# A minibinder against the bacterial protein ArgK

The starting design is a 70-residue minibinder that lays its first strand along a strand of the target, periplasmic protein kinase ArgK, and rests its second helix on a neighboring hydrophobic surface. None of these binders has been made or assayed; structures and outcomes alike are computed.

Target sequence: MINHATLTDAVRRLRLGERATLAQAMTLVESQHPRHQALSAQLLDAIMPFTGNALRLGVTGTPGAGKSTFLEAFGMLLIRHGLRVAVIAVDPSSPVSGGSILGDKTRMIELARSDSAFIRPVPSSGHLGGTSLRARELILLCEAAGYDAVIVETVGVGQSETELSRLVDWLYLAADRRRR

Starting design: PVRLVLNDDDDVGDEEADETYRRILEGASPVTRRILQAVVEKEEENGEPLDPEHPTLKKVLAKHLRVEDQ

Structure prediction before any mutation:
């Protein structure tokens, strides 16, 4: 879909908030295939002037700490106030399809159904732990597409928290509720 | 980055939280200001934090700035 001949139109459609074009752009940027590197770099260069205007929020914490409940409440609140919300959900599931089949969509049903929200499951970076290799670039694409809040959700703490803090303006750390 | 998770130790007074919030709003981008206002309005309307397991946004921000000033 996106190629050198269609790049200018793809940027225009992305900036209008077309979700299909945003998803295609993300797939291109995440591609590790060498033939995609130049096109991906050109896409990122073209959208850079339209980035930097969103609130970037990282959400992390121990499993079972209520991250999806917070994300749904926060995201739906923003949508009710006329804002657009993107979620980049780093999927820790070992099978590629396991977490994306029933996971994030089941846990964030109202947010996933909203036309003002965009949820993108992505695989973790593997060796580095809890973030995507291209997380910064995915955030930039969401900003260029007109999202007002860009949320990166990861699992765990420690290394994931450190990597995430370098990408975001705010960091939500889900607390262990059992201690109170 | 601003940490949105604090213990429920409530040692920040309302006046300090309000002043800190005002300062943060003055420096915030338009989008960030809209987001902060949406959360604070909801918390004030409900009389409780957006997430009942956490302090209100104003108190979280005030505690964060205390740490950053050190």
């Amino acid at each position: 879909m996106i190629n050198h001949a269609t790049l200018t139109d793809a940027v225009r459609r992305l900036r209008l908030g077309e979700r299909a074009t945003l998803a295609q752009a993300m797939t291109l940027v995440e591609s590790q295939h060498p033939r995609h590197q130049a096109l991906s770099a050109q896409l990122l260069d073209a959208i850079m002037p339209f980035t930097g205007n969103a609130l970037r929020l990282g959400v992390t914490g121990t499993p079972g700490a209520g991250k999806s409940t917070f994300l749904e409440a926060f995201g739906m609140l923003l949508i009710r106030h006329g804002l657009r919300v993107a979620v980049i959900a780093v999927d820790p599931s070992s099978p590629v399809s396991g977490g994306s089949i029933l996971g994030d969509k089941t846990r964030m049903i109202e947010l996933a159904r909203s036309d003002s929200a965009f949820i993108r499951p992505v695989p973790s970076s593997g060796h580095l732990g809890g973030t995507s290799l291209r997380a910064r670039e995915l955030i930039l694409l969401c900003e260029a597409a007109g999202y007002d809040a860009v949320i990166v959700e990861t699992v765990g703490v420690g290394q994931s928290e450190t990597e995430l803090s370098r990408l975001v303006d705010w960091l939500y750390l889900a607390a262990d509720r059992r201690r109170r | 980055p601003v940490r949105l998770v604090l213990n429920d130790d409530d040692d920040v007074g309302d006046e300090e939280a309000d002043e800190t919030y005002r300062r943060i709003l003055e420096g915030a981008s338009p989008v960030t200001r809209r987001i902060l206002q949406a959360v604070v309005e909801k918390e004030e309307e409900n009389g409780e934090p957006l997430d009942p397991e956490h302090p209100t946004l104003k108190k979280v921000l005030a505690k964060h700035l205390r740490v950053e000033d050190q």

The binder's Val2 and Leu4 form backbone hydrogen bonds with target Leu171, while its Arg3 makes a salt bridge to target Glu161. Binder Ile35, Leu36 and Val39 together cover target Leu55, Phe74, Leu78 and Trp170. Each design below is made from the running best, initially this one.

## The start of the second helix and the flanking loops

The first design is Val31Arg + Pro55Leu. Binder Val31 lies against target Asp148, and binder Pro55 has no lasting contact. After these mutations, the binder is predicted to hold the target more tightly than the starting design does, and both are carried forward.

The binder shifts position. Its Arg31 forms a salt bridge with target Asp169 and a hydrogen bond to the backbone of target Ala54, despite the target's positive Arg56 nearby. Binder Ser29 also bonds to that aspartate, while binder Leu55 only grazes target Leu77 and Arg80. The new polar links plausibly help, but neither mutation is tested alone.

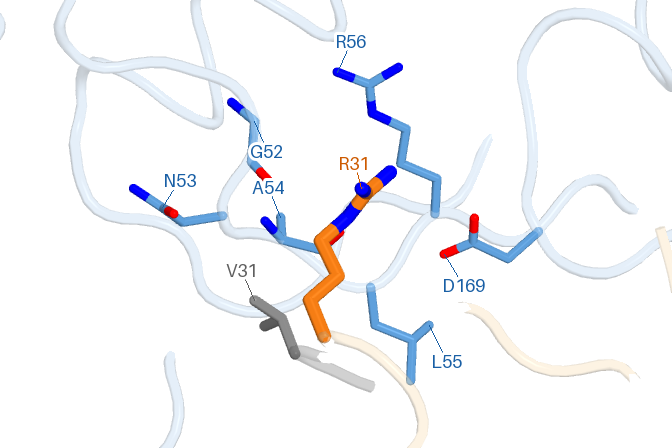
Val31Arg near target Asn53, Ala54, Arg56 and Asp169, with the old binder overlaid on the new pose, the old side chain gray, the new one orange and target residues blue. In every panel, a dashed line is a polar contact in that particular model; the text counts only contacts that most of the models share.

Pro1Val changes the binder's first residue, which touches target Ser165, Asp169 and Trp170. Relative to the running best, it gives an equivalent binder in the prediction and is not kept. Valine also reaches target Val168 and Leu171, but extra contact at a chain end may be worth little.

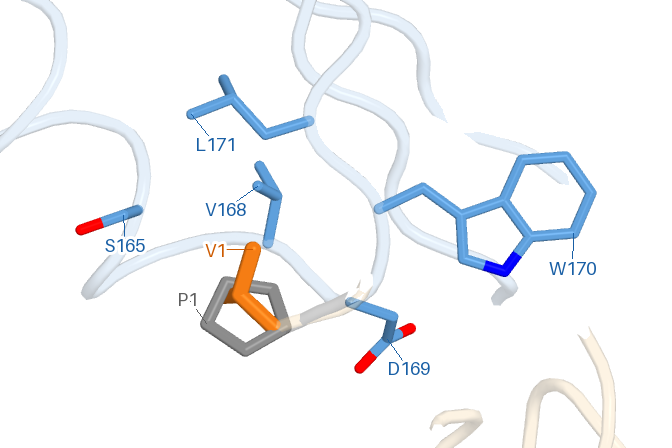
Pro1Val beside target Ser165, Val168, Asp169, Trp170 and Leu171.

Pro52Glu alters a binder loop residue with no persistent target contact. Its computed influence on binding is neutral, and proline stays. The glutamate finds no steady partner either, which probably explains the indifference.

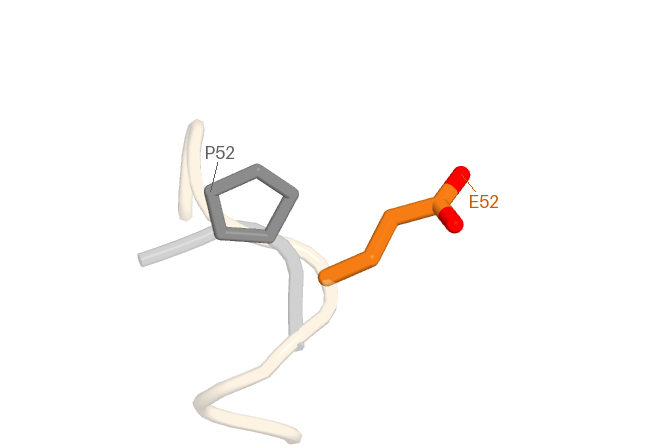
Pro52Glu, with no target residue near enough to draw.

## The target's helix and strand edge

His64Tyr replaces a residue of the binder's third helix that rests on target Thr69 and Phe70. Afterward, the binder is expected to hold on about as tightly as the running best, which stands. Tyrosine keeps both contacts and adds target Ala73, suggesting that one flat ring can substitute for another.

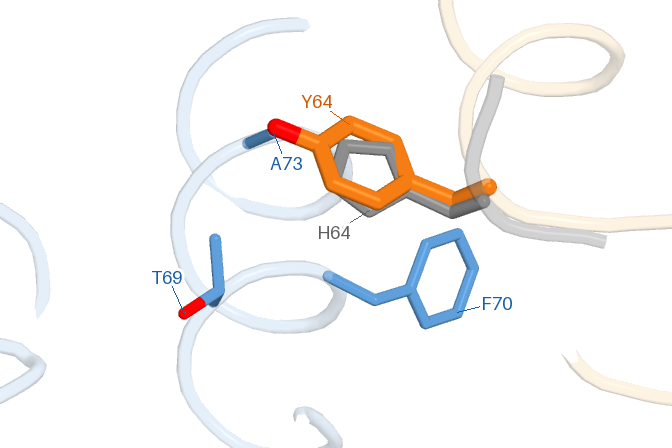
His64Tyr against target Thr69, Phe70 and Ala73.

Glu43Arg reverses a charge on the binder's second helix, beside target His81. Relative to the running best, it makes a far poorer predicted binder and is discarded. No reliable placement on the target emerges, so new contacts cannot be read. A positive side chain may be unwelcome so near target Arg80 and His81.

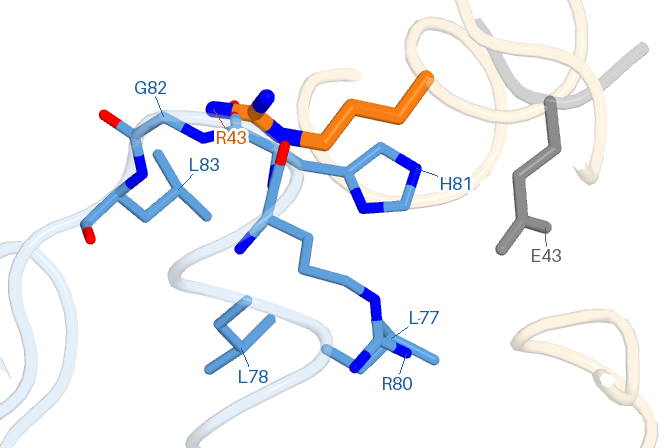
Glu43Arg overlaid on the earlier pose, near target Leu77, Arg80 and His81.

Leu57Tyr changes a leucine of the binder's third helix that nestles against target Phe74 and Leu77. The mutation strongly disfavors modelled binding, so leucine remains. Tyrosine still touches target Leu77 but loses Phe74, and contacts rearrange along the binder's second helix. Its longer, polar-tipped side chain probably fits this hydrophobic patch poorly.

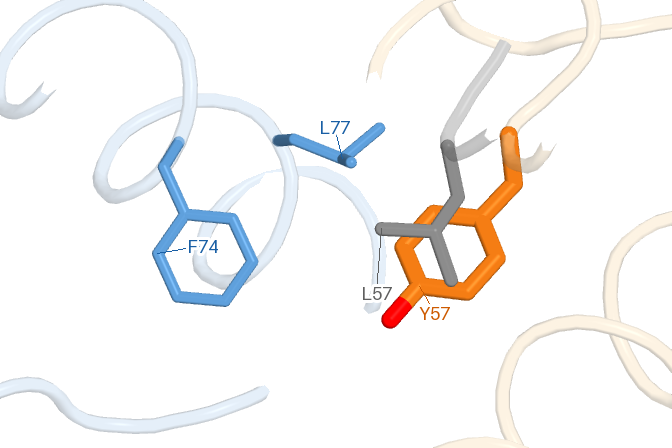
Leu57Tyr beside target Phe74 and Leu77.

Leu4Trp enlarges a binder strand residue that now touches target Trp170 and Tyr172 and pairs with the backbone of target Leu171 and Leu173. The predicted hold is about as tight as that of the running best, and the mutation is not adopted. Tryptophan retains only the target's Tyr172 and Leu173 as partners, while binder Leu65 picks up target Trp170. That new packing may offset the reduced strand pairing.

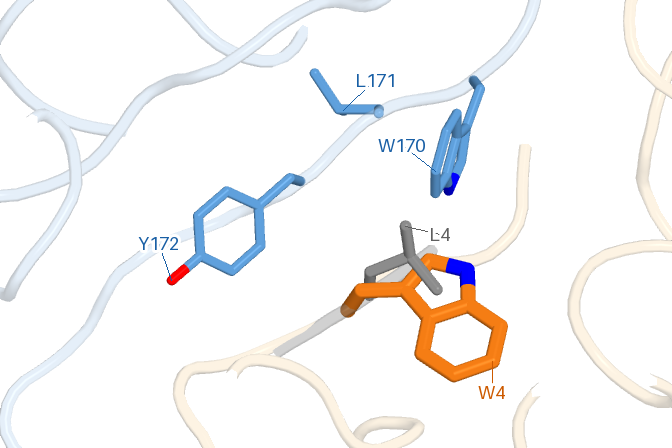
Leu4Trp with target Trp170, Leu171 and Tyr172.

His64Met returns to the binder histidine lying on target Thr69 and Phe70. Compared with the running best, the result is computed to be a much poorer binder and is dropped. Methionine touches the same target residues as tyrosine does, so the contacts do not explain the difference. The position may need a rigid aromatic ring.

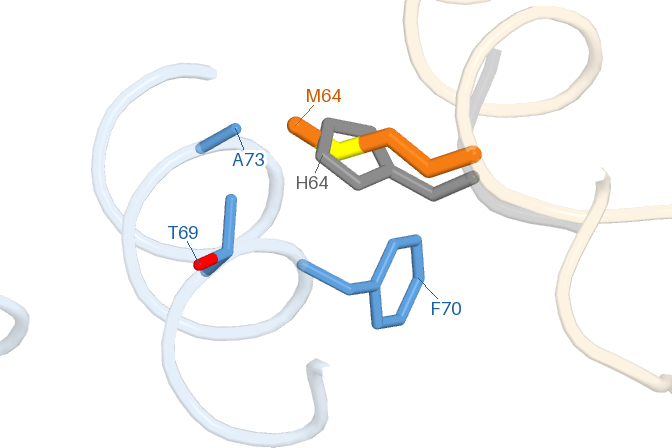
His64Met against target Thr69, Phe70 and Ala73.

## The binder's second helix and first strand

In Leu36Ile + Glu43Trp, the binder's original leucine contacts target Leu55 and Trp170, and its glutamate contacts target His81. The pair is predicted to disfavor binding heavily and is set aside. The binder's placement becomes uncertain. Isoleucine's branching near the backbone could strain the helix, or the glutamate could be missed; the effects cannot be separated.

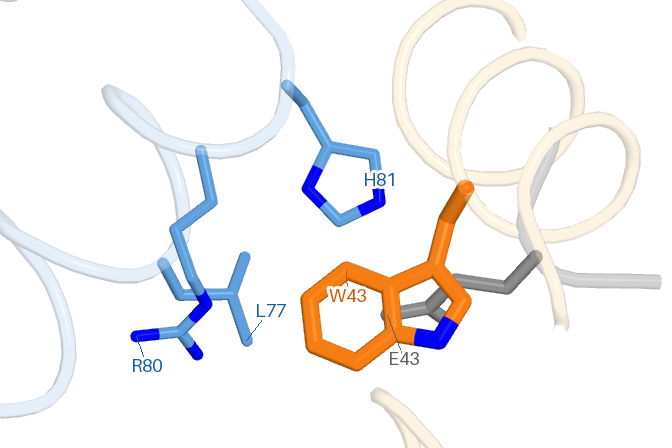
Glu43Trp overlaid on the earlier pose, near target Leu77, Arg80 and His81.

Val39Trp replaces a small binder side chain that now touches target His81. After the mutation, the modelled binder holds on far more loosely than the running best, so valine stays. In a shifted pose, tryptophan meets target Leu55, Leu78, Leu83, Asp148 and Ala149, but binder Ser29 loses target Asp169 and binder Leu4 loses target Tyr172. The bulky ring seems to gain its contacts at the expense of the wider interface.

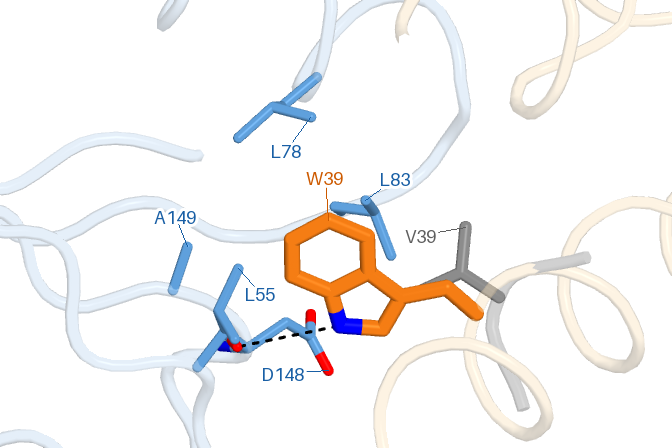
Val39Trp among target Leu55, Leu78, Leu83, Asp148 and Ala149, with the old binder overlaid on the new pose.

Leu6Val + Glu43Ile changes a binder strand leucine touching target Tyr172 and Arg177, along with the glutamate beside target His81. Relative to the running best, this is expected to be a far poorer binder, and neither mutation is kept. Valine trades target Arg177 for Ala174, and isoleucine still meets the histidine. Binder Ser29 and Arg31 lose some earlier contacts, hinting at a disturbance that spreads, though either mutation could cause it.

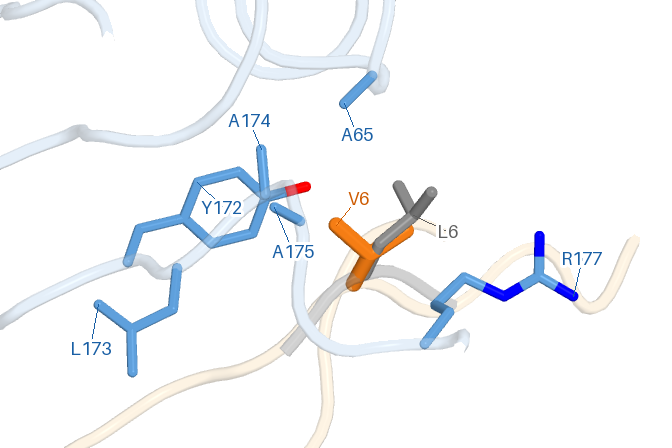
Leu6Val near target Tyr172, Ala174 and Arg177.

Pro1Ala + Val39Asp alters the binder proline on target Ser165, Asp169 and Trp170, and the valine on target His81. Together they sharply disfavor predicted binding and are discarded. No dependable bound arrangement is found. Since position 1 tolerates valine, suspicion falls on placing aspartate's charge beside a hydrophobic surface, but this design does not isolate it.

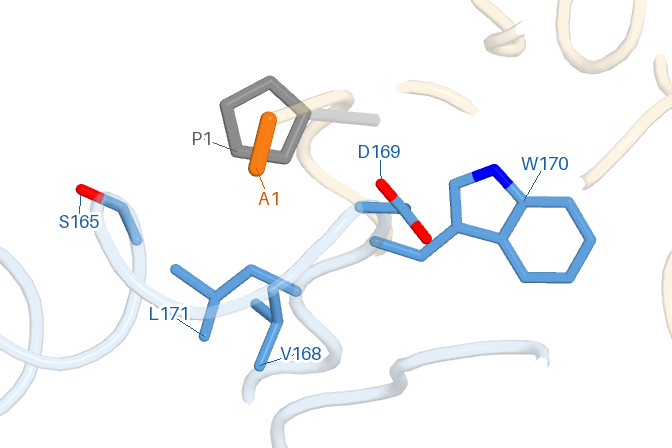
Pro1Ala overlaid on the earlier pose, beside target Ser165, Asp169 and Trp170.

## The target's aromatic patch

Leu65Val shortens a residue of the binder's second strand that lies against target Phe70 and Tyr172. After this mutation, the binder is predicted to hold the target more tightly, and it becomes the running best. Valine keeps the same partners, so contacts alone do not account for the gain. Its compact shape and preference for strands may suit the site.

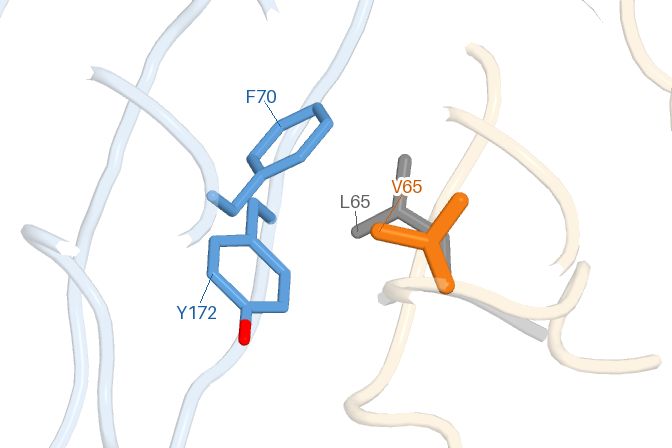
Leu65Val against target Phe70 and Tyr172.

Asp8Glu + Ile24Leu changes a binder loop aspartate with no regular partner and a first-helix isoleucine touching target Trp170. Relative to the running best, the pair gives an equivalent computed binder and is not retained. Leucine preserves the tryptophan contact. Glutamate forms a salt bridge with target Arg178 but approaches target Asp176, so attraction and repulsion may cancel.

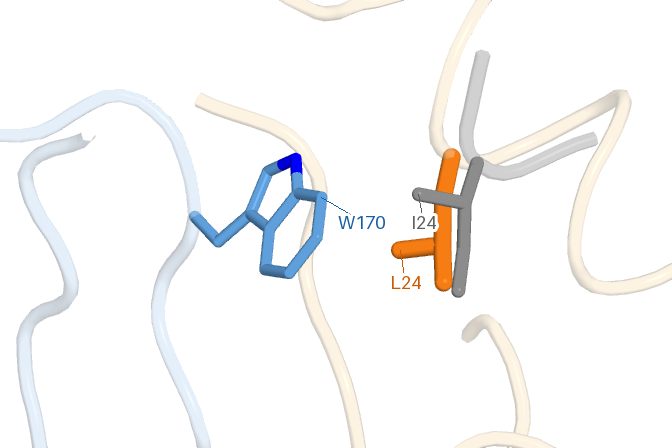
Ile24Leu beside target Trp170.

Val60Met lengthens a residue of the binder's third helix that sits on target Ala73, Phe74 and Leu77. Its predicted influence on binding is neutral, and the running best stands. Methionine additionally reaches target Phe70 while binder Leu61 loses target Phe74, which suggests that packing is merely redistributed.

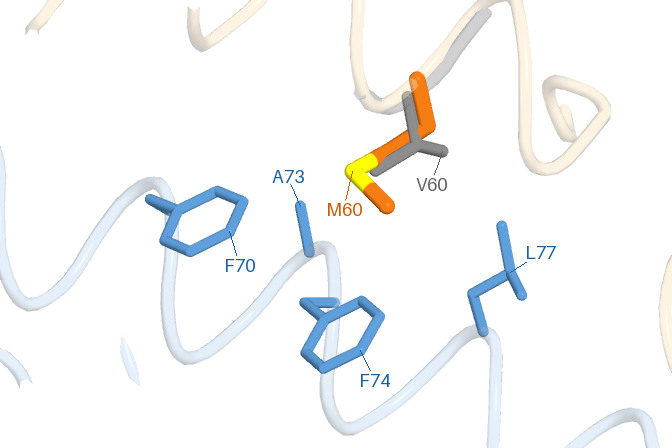
Val60Met among target Phe70, Ala73, Phe74 and Leu77.

## The whole interface

The best design overall carries Val31Arg + Pro55Leu + Leu65Val. It is predicted to bind far better than the starting design, with a confidently modelled interface.

Final design: PVRLVLNDDDDVGDEEADETYRRILEGASPRTRRILQAVVEKEEENGEPLDPEHLTLKKVLAKHVRVEDQ

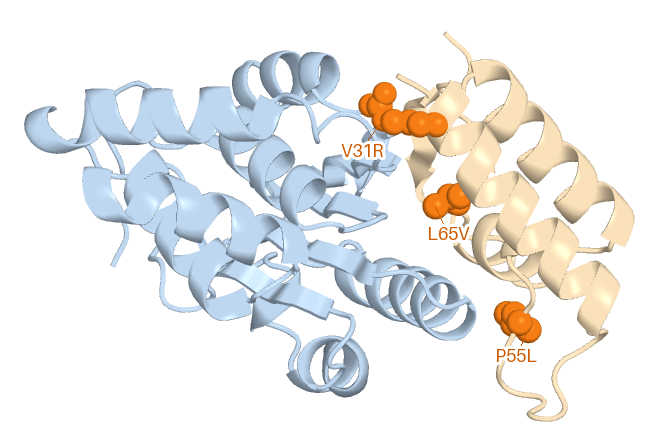
The final complex, with the target pale blue, the binder pale orange and side chains that differ from the start shown as orange spheres.

The predictions favor a binder that pairs its backbone, through Val2 and Leu4, with the target's strand edge and covers target Leu55, Phe70, Phe74, Leu77, Trp170 and Tyr172 with aliphatic side chains. Binder Ile35, Leu36, Leu57, Val60, Leu61 and Val65 supply much of that cover, with leucine preferred to tyrosine at 57 and valine to leucine at 65. Around it, the favored binder has a ring at 64, glutamate at 43, and Ser29, Arg31 and Thr32 engaging target Asp169.

The same predictions argue against tryptophan, and possibly a charge, at binder position 39, against methionine at 64, and against replacing Glu43, although only arginine is tested there alone. Extra contacts are no guarantee of better predicted binding: this target appears to prefer side chains that fit without displacing their neighbors.